# Refining a minibinder against the phosphatase TM_1254

TM_1254 is a bacterial phosphatase that acts on phosphorylated carbohydrates.

Target sequence: MEKSKLVICDLDGTLFDTRRVNYMAYREAIERAGLPVIFDYDIYVEKCWGPTYRGFLPIMGVPENRFEEIHDAKKLYYEENLKYATENTHLFNIIKAMKNEYHTAVVTSGSSNSKDILRYFGRLELFDVIFTIDDVKNGKPDPEGFLKAMEYFKVKPEDTIIFEDSDVGLAAARKTGASICVVDDFK

The starting design was a 69-residue minibinder: MIEEILEKFKEAINKDKELAIDLFIQLLEYAMKHGLEIKAELLKGTPEEYEKFLKDFEEVLEEYEKKKK

Computed backbone of the complex, before any changes:
Amino acid sequence: MEKSKLVICDLDGTLFDTRRVNYMAYREAIERAGLPVIFDYDIYVEKCWGPTYRGFLPIMGVPENRFEEIHDAKKLYYEENLKYATENTHLFNIIKAMKNEYHTAVVTSGSSNSKDILRYFGRLELFDVIFTIDDVKNGKPDPEGFLKAMEYFKVKPEDTIIFEDSDVGLAAARKTGASICVVDDFK
Amino acid sequence: MIEEILEKFKEAINKDKELAIDLFIQLLEYAMKHGLEIKAELLKGTPEEYEKFLKDFEEVLEEYEKKKK
């Protein structure tokens, strides 16, 4: 069947509640790197949930010259904490129903191990492509990732629906001209 | 017509989850065609969540129809 439409989903806060998973992974990465852990879960949720890792790592006390080191190390601890995630089962059912007529994509501010959570919950096959922070020069609120997905499938914004939950993600999505469904399931 | 879809959606919410999802997608497609932004709080897909969505959609639609005059 020829598909002429595109649905794009954010991952963190949209398809999954990954707040505790990411918190634990970064905490471990920072501690193992010999840096003091200067944040708790409440600080993480309040200040670090939303921006890309370059935006929140200074809040965690990470010097700029160690951003890539900590981001890469975080990936080592992400997988062992996947049990703390909650999936948005109903949104996955919606995506499954759309798949016959829509190309499906994830555009996430998360790292390359975003595939790991989709695989862990048996959802990887629902998405034709996954673009992470590593696939763009400019992260959200820049629309680059969303536009990259549209270009990949050659689908115009007027034929695209974006599911997003965050202020920075919605700012990115609104710059594309695509239709937006605001997800507020994990608040 | 959009009114017919809304009526079918209202009836499906409590009776047929798969039909409710299909009609929800049709409402998203209507919004896409007409440049409307939608908010969805549908974590569990309960009738109450769908009823709230429907109310919010109808408000967006009413405001849209007023501006077309």

The site combined a target helix bearing His90 and Ile94 with an exposed strand around Ile180–Val182 and the acidic loop after it. The binder laid its second helix against the target, paired its own strand with the exposed one, and ran a loop past His90. No affinities or structures were measured here; all poses and outcomes are predictions.

Each candidate carried replacements in the binder and was compared with the working design, the best found up to that point.

## 1. Ile25His/Glu37Leu

Ile25His/Glu37Leu was predicted to bind far more weakly than the starting design. Ile25, in the second helix, had packed against target Ile94, Ala97 and Met98, while Glu37, in the strand, had formed a salt bridge with target Arg174. No reliable pose emerged afterwards. Either a polar ring on a hydrophobic patch or the missing charge could have been responsible.

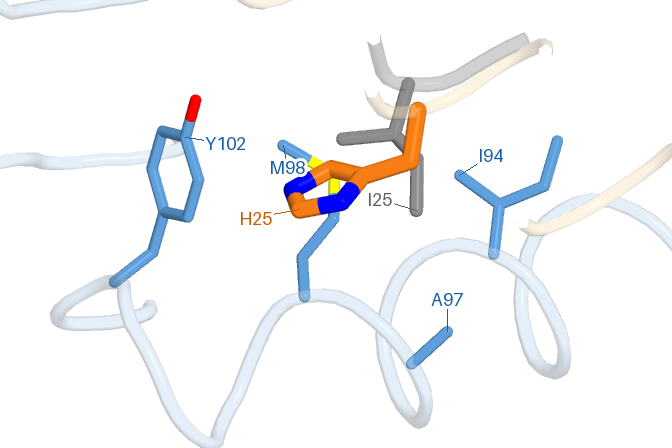
Ile25His near target Ile94, Ala97, Met98 and Tyr102, with the old side chain gray, the new one orange and target residues blue. Here and below, any dashes link polar atoms that lie close in one sampled model; a bond that most other predictions lack is treated as absent in the text.

## 2. Leu28Gln/Tyr50Glu

With Leu28Gln/Tyr50Glu, the modelled interaction got much weaker. Leu28, in the second helix, had rested on target Phe163 and Cys181, and Tyr50, in the third, had packed against and hydrogen-bonded to target His90. The candidate could not be placed with confidence. Burying glutamine's amide among nonpolar groups was a plausible cost, although the two replacements could not be separated.

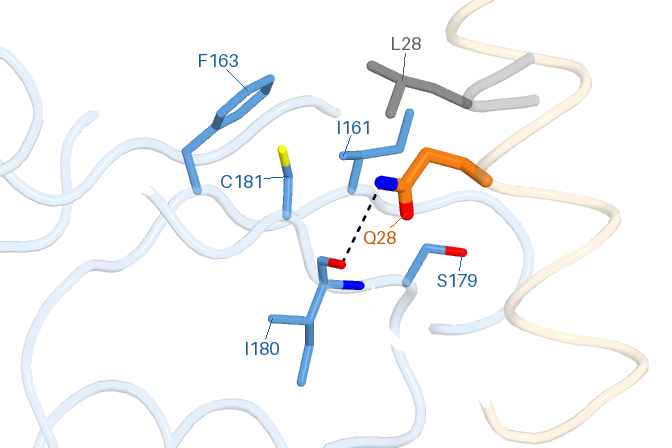
Leu28Gln beside target Ile161, Phe163 and Cys181.

## 3. Ile21Leu/Leu42Ala

Ile21Leu/Leu42Ala lowered the predicted affinity. In the second helix, Leu21 kept the contact with target Ile94 and added Asn93. In the loop, Ala42 still touched target His90 and retained the backbone hydrogen bonds to His90 and Asp185. Alanine presumably filled less space, and binder Leu28 lost target Cys181, but contacts gained elsewhere left the cause unclear.

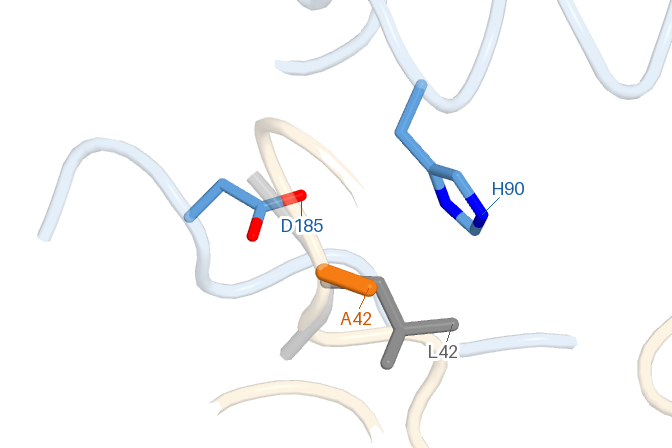
Leu42Ala with target His90 and Asp185.

## 4. Ile21Thr/Leu42Lys

For Ile21Thr/Leu42Lys, predicted binding fell sharply. The smaller, more polar Thr21 only grazed target Ile94. Lys42 kept the backbone bond to target Asp185 but lost His90, and binder Ala40 lost its backbone pairing with target Asp184. Exchanging hydrophobic side chains for polar ones may have loosened both helix and strand.

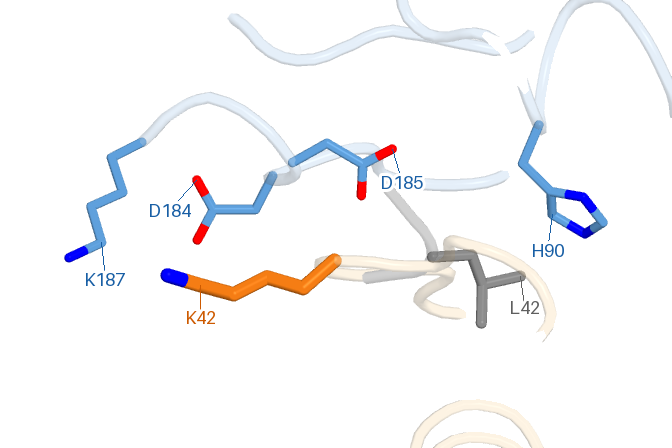
Leu42Lys among target His90, Asp184, Asp185 and Lys187.

## 5. Ala31Thr/Tyr50Thr

Ala31Thr/Tyr50Thr left the modelled interaction essentially unchanged. Ala31, in the second helix, had hardly reached target Ser179, whereas threonine hydrogen-bonded to it. Thr50 gave up the tyrosine's contacts with target His90. Gain and loss may have cancelled, or both may have been minor. The starting design remained the working design.

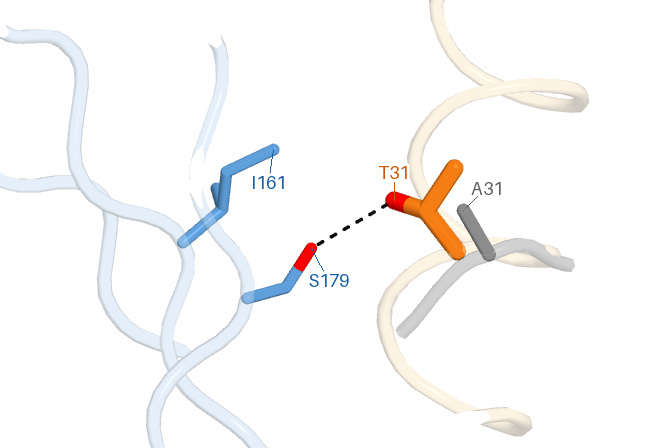
Ala31Thr next to target Ile161 and Ser179.

## 6. Glu29Asp/Leu43Gln

Glu29Asp/Leu43Gln was predicted to bind more tightly and became the working design. In the second helix, the shorter Asp29 kept the salt bridge to target Lys5 and the hydrogen bond to Tyr102, and in this model avoided the like-charged Glu101. In the loop, Gln43 preserved leucine's packing on target Asn88, Asp185 and Phe186, while adding backbone hydrogen bonds with Asn88 and His90. A polar side chain plausibly suited this largely polar surface, though either replacement could have supplied the gain.

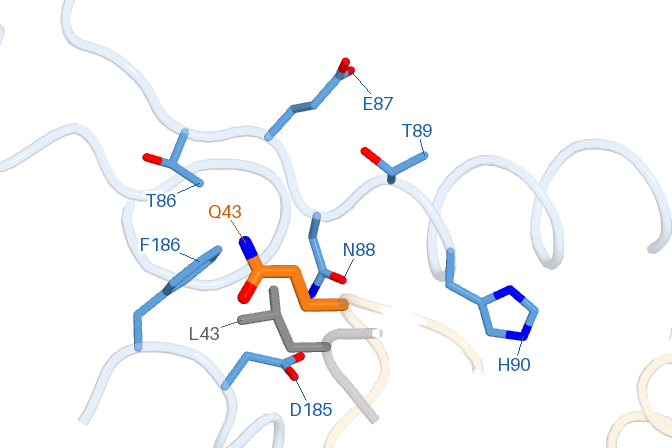
Leu43Gln with target Asn88, His90, Asp185 and Phe186.

## 7. Ala31Tyr/Lys39Met

Ala31Tyr/Lys39Met made the modelled interaction far weaker. Ala31 had sat just off target Ser179, and Lys39, in the strand, had lain against target Val182 and Asp184. The candidate had no dependable pose. Tyrosine may have been too bulky where threonine had fitted, and methionine removed a positive charge beside an acidic loop.

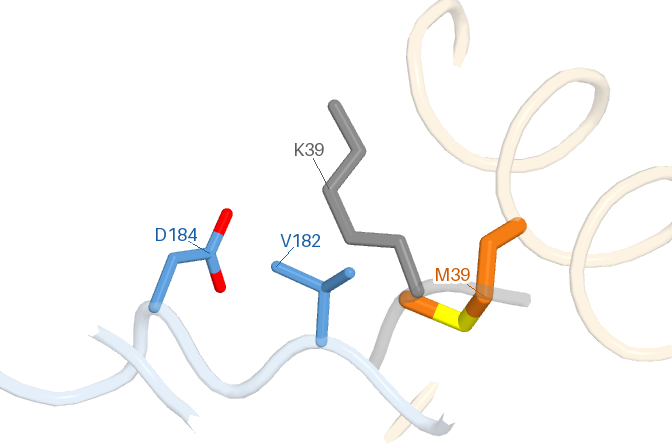
Lys39Met beside target Val182 and Asp184.

## 8. Leu42Phe/Lys44Ala

Leu42Phe/Lys44Ala was expected to bind more weakly. In the working design, Leu42 nestled against target Leu91, Ile94 and Phe163. Phenylalanine also reached His90, Cys181 and Val183, but the backbone bonds from binder position 42 to target Leu91 and from binder Gln43 to target His90 disappeared. Loop position 44 only brushed target His90 with either side chain. The ring may have bought its extra packing by displacing the loop.

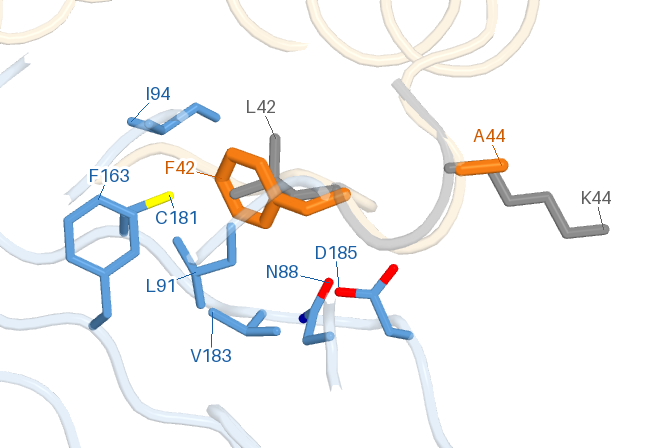
Leu42Phe/Lys44Ala with target Leu91, Ile94, Phe163, Cys181 and Val183.

## 9. Glu49Asp/Tyr50Asn

Predicted affinity dropped with Glu49Asp/Tyr50Asn. Shortening Glu49, in the third helix, withdrew a negative charge from beside target Asp185, but Asn50 lost the tyrosine's hold on target His90, and binder Gln43 lost its bond to target Asn88. Since an earlier candidate had tolerated Thr50, losing the ring was at most a partial explanation.

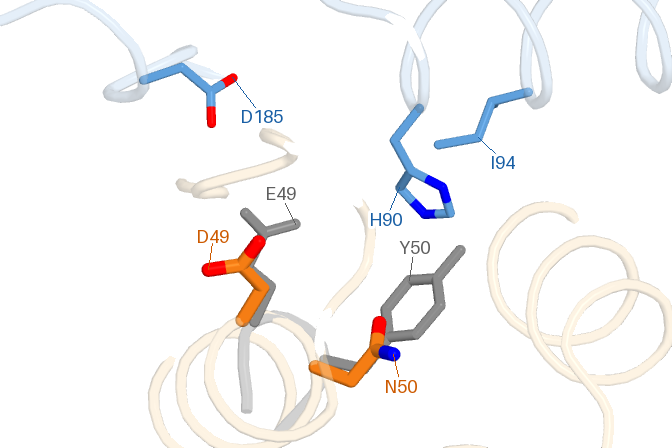
Glu49Asp/Tyr50Asn near target His90, Ile94 and Asp185.

## 10. Ile25Gln/Ile38Val

Ile25Gln/Ile38Val was predicted to bind much more weakly. Gln25 still met target Met98 but no longer packed on Ala97. In the strand, Val38 reproduced isoleucine's backbone pairing with target Ile180 and Val182 and its contact with Cys181. Suspicion therefore fell on glutamine, a polar group facing a hydrophobic stretch of helix.

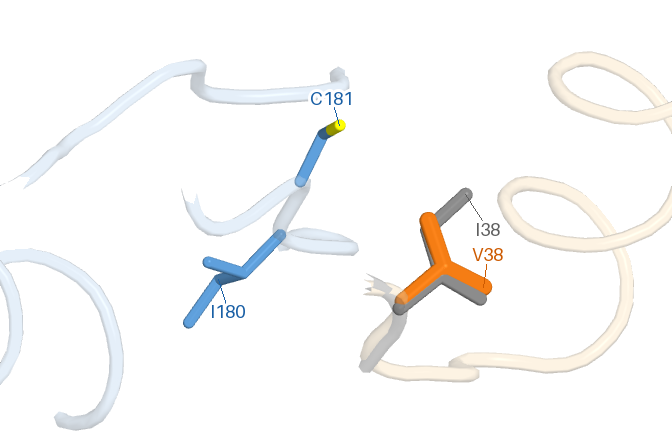
Ile38Val against target Ile180 and Cys181.

## 11. Ala40Asp/Leu42Met

The modelled interaction got weaker with Ala40Asp/Leu42Met. Asp40 maintained the strand pairing and touched target Cys181, but brought a negative charge close to target Asp185. Met42 lay on target His90, abandoning leucine's contacts with Leu91, Ile94 and Phe163. Both repulsion and a poorly filled pocket were reasonable explanations.

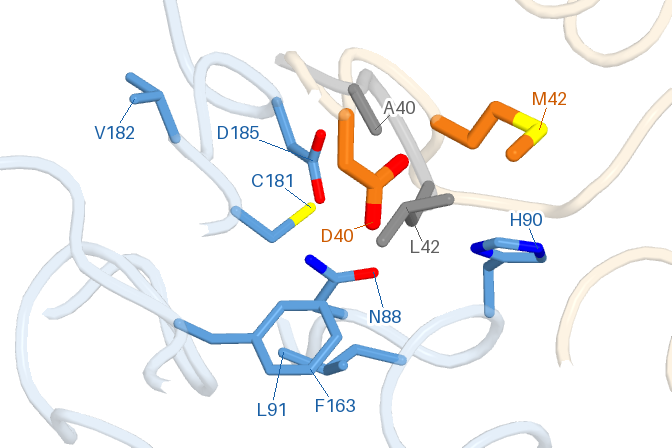
Ala40Asp/Leu42Met with target His90, Leu91, Phe163, Cys181 and Asp185.

## 12. Leu36Met/Glu41Thr

Leu36Met/Glu41Thr was predicted to bind about as tightly as the working design and was not kept. Loop position 36 bonded to target Ser179 through the backbone, which methionine did equally well. Thr41, just after the strand, removed a like charge near target Asp184 and packed on Asp185. Any benefit may have been offset as binder Leu42 lost its packing on target Leu91.

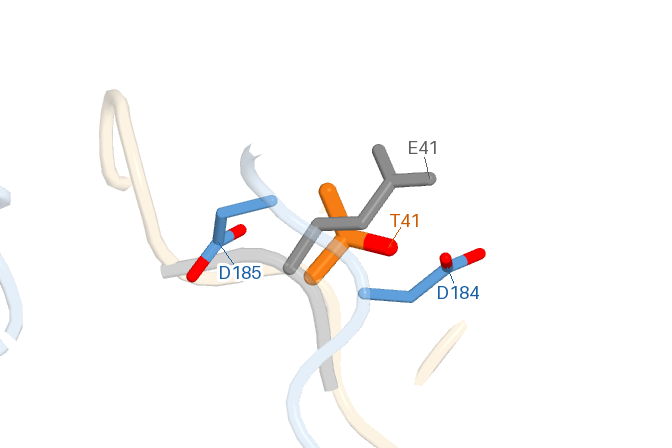
Glu41Thr beside target Asp184 and Asp185.

## 13. Met32Gln/Glu37Asn

Met32Gln/Glu37Asn brought a steep fall in predicted binding. Met32, in the second helix, had spread across target Lys5, Tyr102, Asp159, Thr160 and Ser179; glutamine retained only Lys5. Asn37 made no lasting contact, forfeiting the salt bridge to target Arg174 and the packing on Ile180 and Val182. This echoed the earlier loss with Glu37Leu, though neither candidate changed position 37 alone.

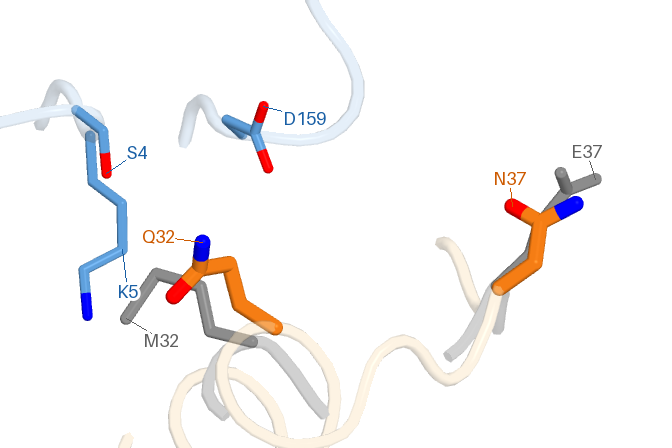
Met32Gln/Glu37Asn with target Ser4, Lys5 and Asp159, the old binder laid onto the new pose.

## 14. Met32Leu/Gly45Ser

With Met32Leu/Gly45Ser, the modelled interaction became far weaker. Leu32 kept most of methionine's contacts, trading target Ser179 for Ile161. Loop position 45 stayed marginal to target His90, yet binder Gln43 lost its backbone bonds to target Asn88 and His90. Glycine allows backbone angles that serine disfavors, so the loop may have been strained, although a poor fit of branched leucine was also possible.

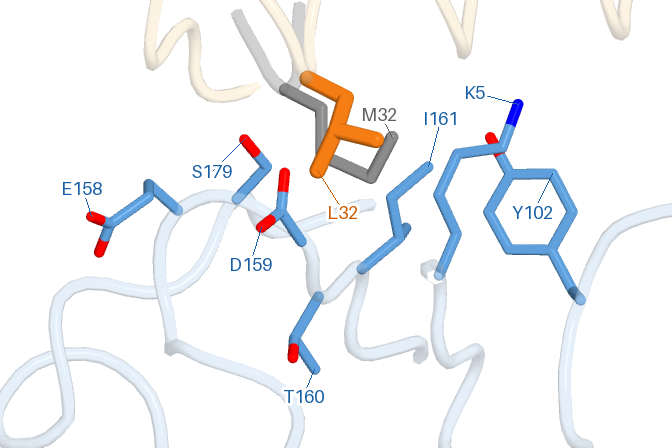
Met32Leu among target Lys5, Tyr102, Asp159, Thr160 and Ile161.

## 15. Ile38Val/Glu41Ser

Ile38Val/Glu41Ser raised the predicted affinity and was carried forward into the working design. Val38 again preserved the strand pairing and the contact with target Cys181, which further implicated Gln25 in candidate 10. Ser41 lay only lightly against target Asp184 and Asp185, removing glutamate's like charge, and binder Leu42 gained a backbone bond with target His90. Charge relief may have helped, but the Thr41 candidate had shown no net gain, so it was not clearly sufficient.

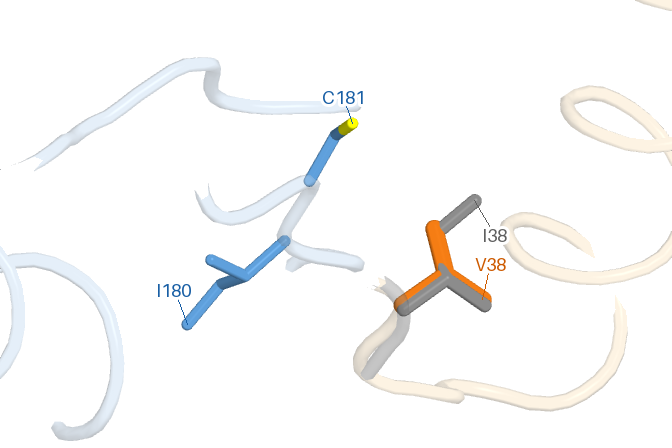
Ile38Val alongside target Ile180 and Cys181.

## 16. Met32Ala/Glu49Gln

Met32Ala/Glu49Gln made no appreciable difference to predicted binding and was set aside. Ala32 gave up methionine's broad packing, and Gln49 removed the negative charge near target Asp185. Binder Leu28 gained contacts with target Phe163 and Cys181, while binder Leu42 lost its backbone bonds with target His90 and Leu91. These shifts may have balanced out.

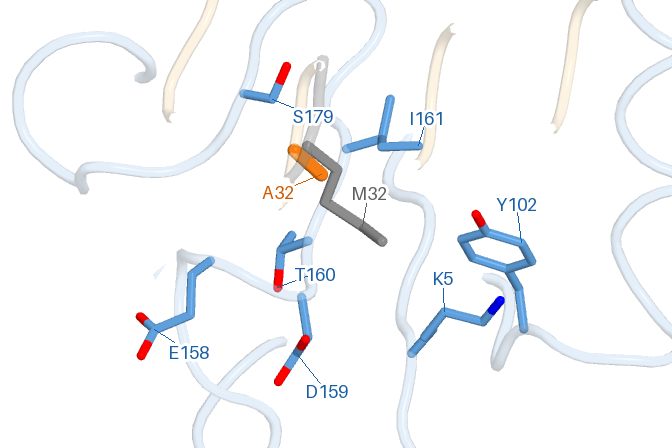
Met32Ala with target Lys5, Tyr102, Thr160, Ile161 and Ser179.

## 17. Asn14Tyr/Met32Ala

For Asn14Tyr/Met32Ala, the modelled interaction held roughly steady, and the working design was retained. Loop position 14 made no persistent target contact with either residue. Ala32 again only skimmed the target, and binder Leu28 moved from target Ile161 to Phe163 and Cys181. Methionine's many contacts thus appeared dispensable, perhaps because nearby packing adjusted.

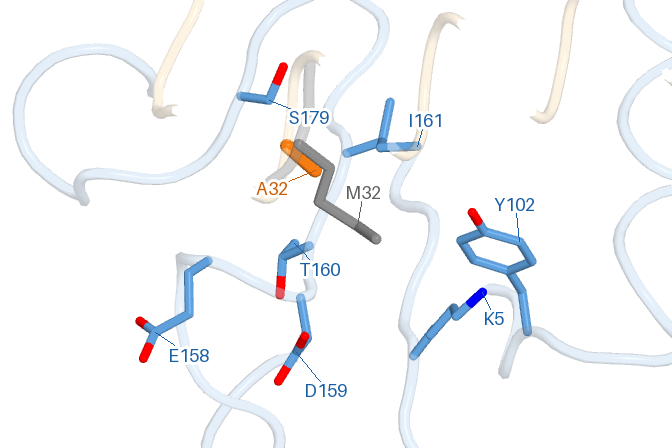
Met32Ala near target Glu158, Thr160, Ile161 and Ser179.

## 18. Phe24Ile/Lys44Ile

Phe24Ile/Lys44Ile was predicted to bind far more weakly. Phe24, in the second helix, had packed on target Ile94, which the shorter isoleucine scarcely reached. Position 44 remained peripheral, although binder Leu42 changed its hydrogen bonding to target His90 and regained Ile94. Lost aromatic packing was a likely contributor, but a β-branched residue could also have disturbed the loop.

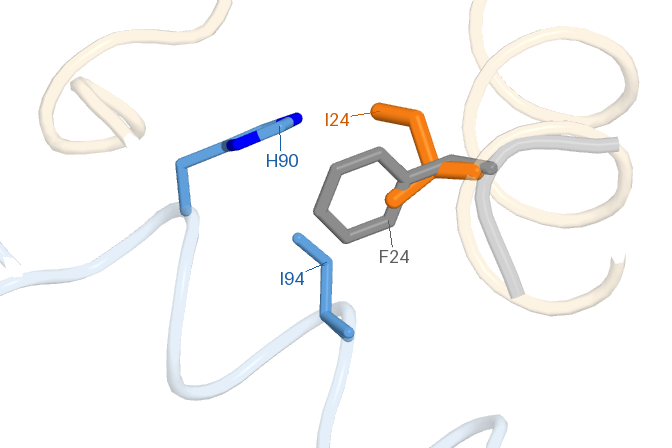
Phe24Ile facing target His90 and Ile94.

## The final design

The best design overall was candidate 15, carrying Glu29Asp/Ile38Val/Glu41Ser/Leu43Gln. It was predicted to bind far more tightly than the starting design, with a confidently modelled interface, although binder Asp29 and Glu49 lay near the like charges of target Glu101 and Asp185.

Final sequence: MIEEILEKFKEAINKDKELAIDLFIQLLDYAMKHGLEVKASLQKGTPEEYEKFLKDFEEVLEEYEKKKK

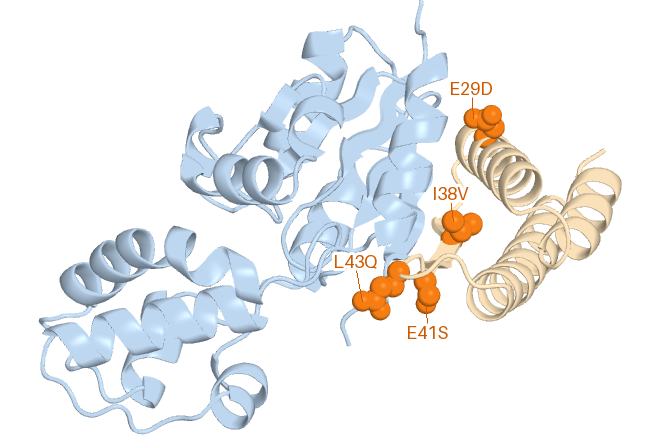
The final complex, with the target pale blue, the binder pale orange and side chains that differ from the start as orange spheres.

## What this target wants from a binder

Because replacements came in pairs, preferences at single positions remained inferences. The predictions favored hydrophobic side chains along the binder's second helix: Ile21, Phe24 and Ile25 against the target helix around Ile94, and Leu28 near target Ile161 and Phe163. Asp29 provided a salt bridge to target Lys5. Position 31 accepted alanine or threonine, and position 32 methionine or alanine.

Along the binder's strand, the models favored backbone pairing through Val38 and Ala40, with acidic Glu37 facing target Arg174 and Lys39 beside target Asp184. In the following loop they favored small, neutral Ser41, leucine over every alternative tried at 42, polar Gln43, and retaining Gly45.

The predictions argued against polar residues on the hydrophobic helix face, bulk at 31, loss of the charge at 37, and acidic side chains at 40 or 41 beside the target's aspartates. Extra packing did not appear to pay when it cost the loop its backbone hydrogen bonds with target His90 and Leu91.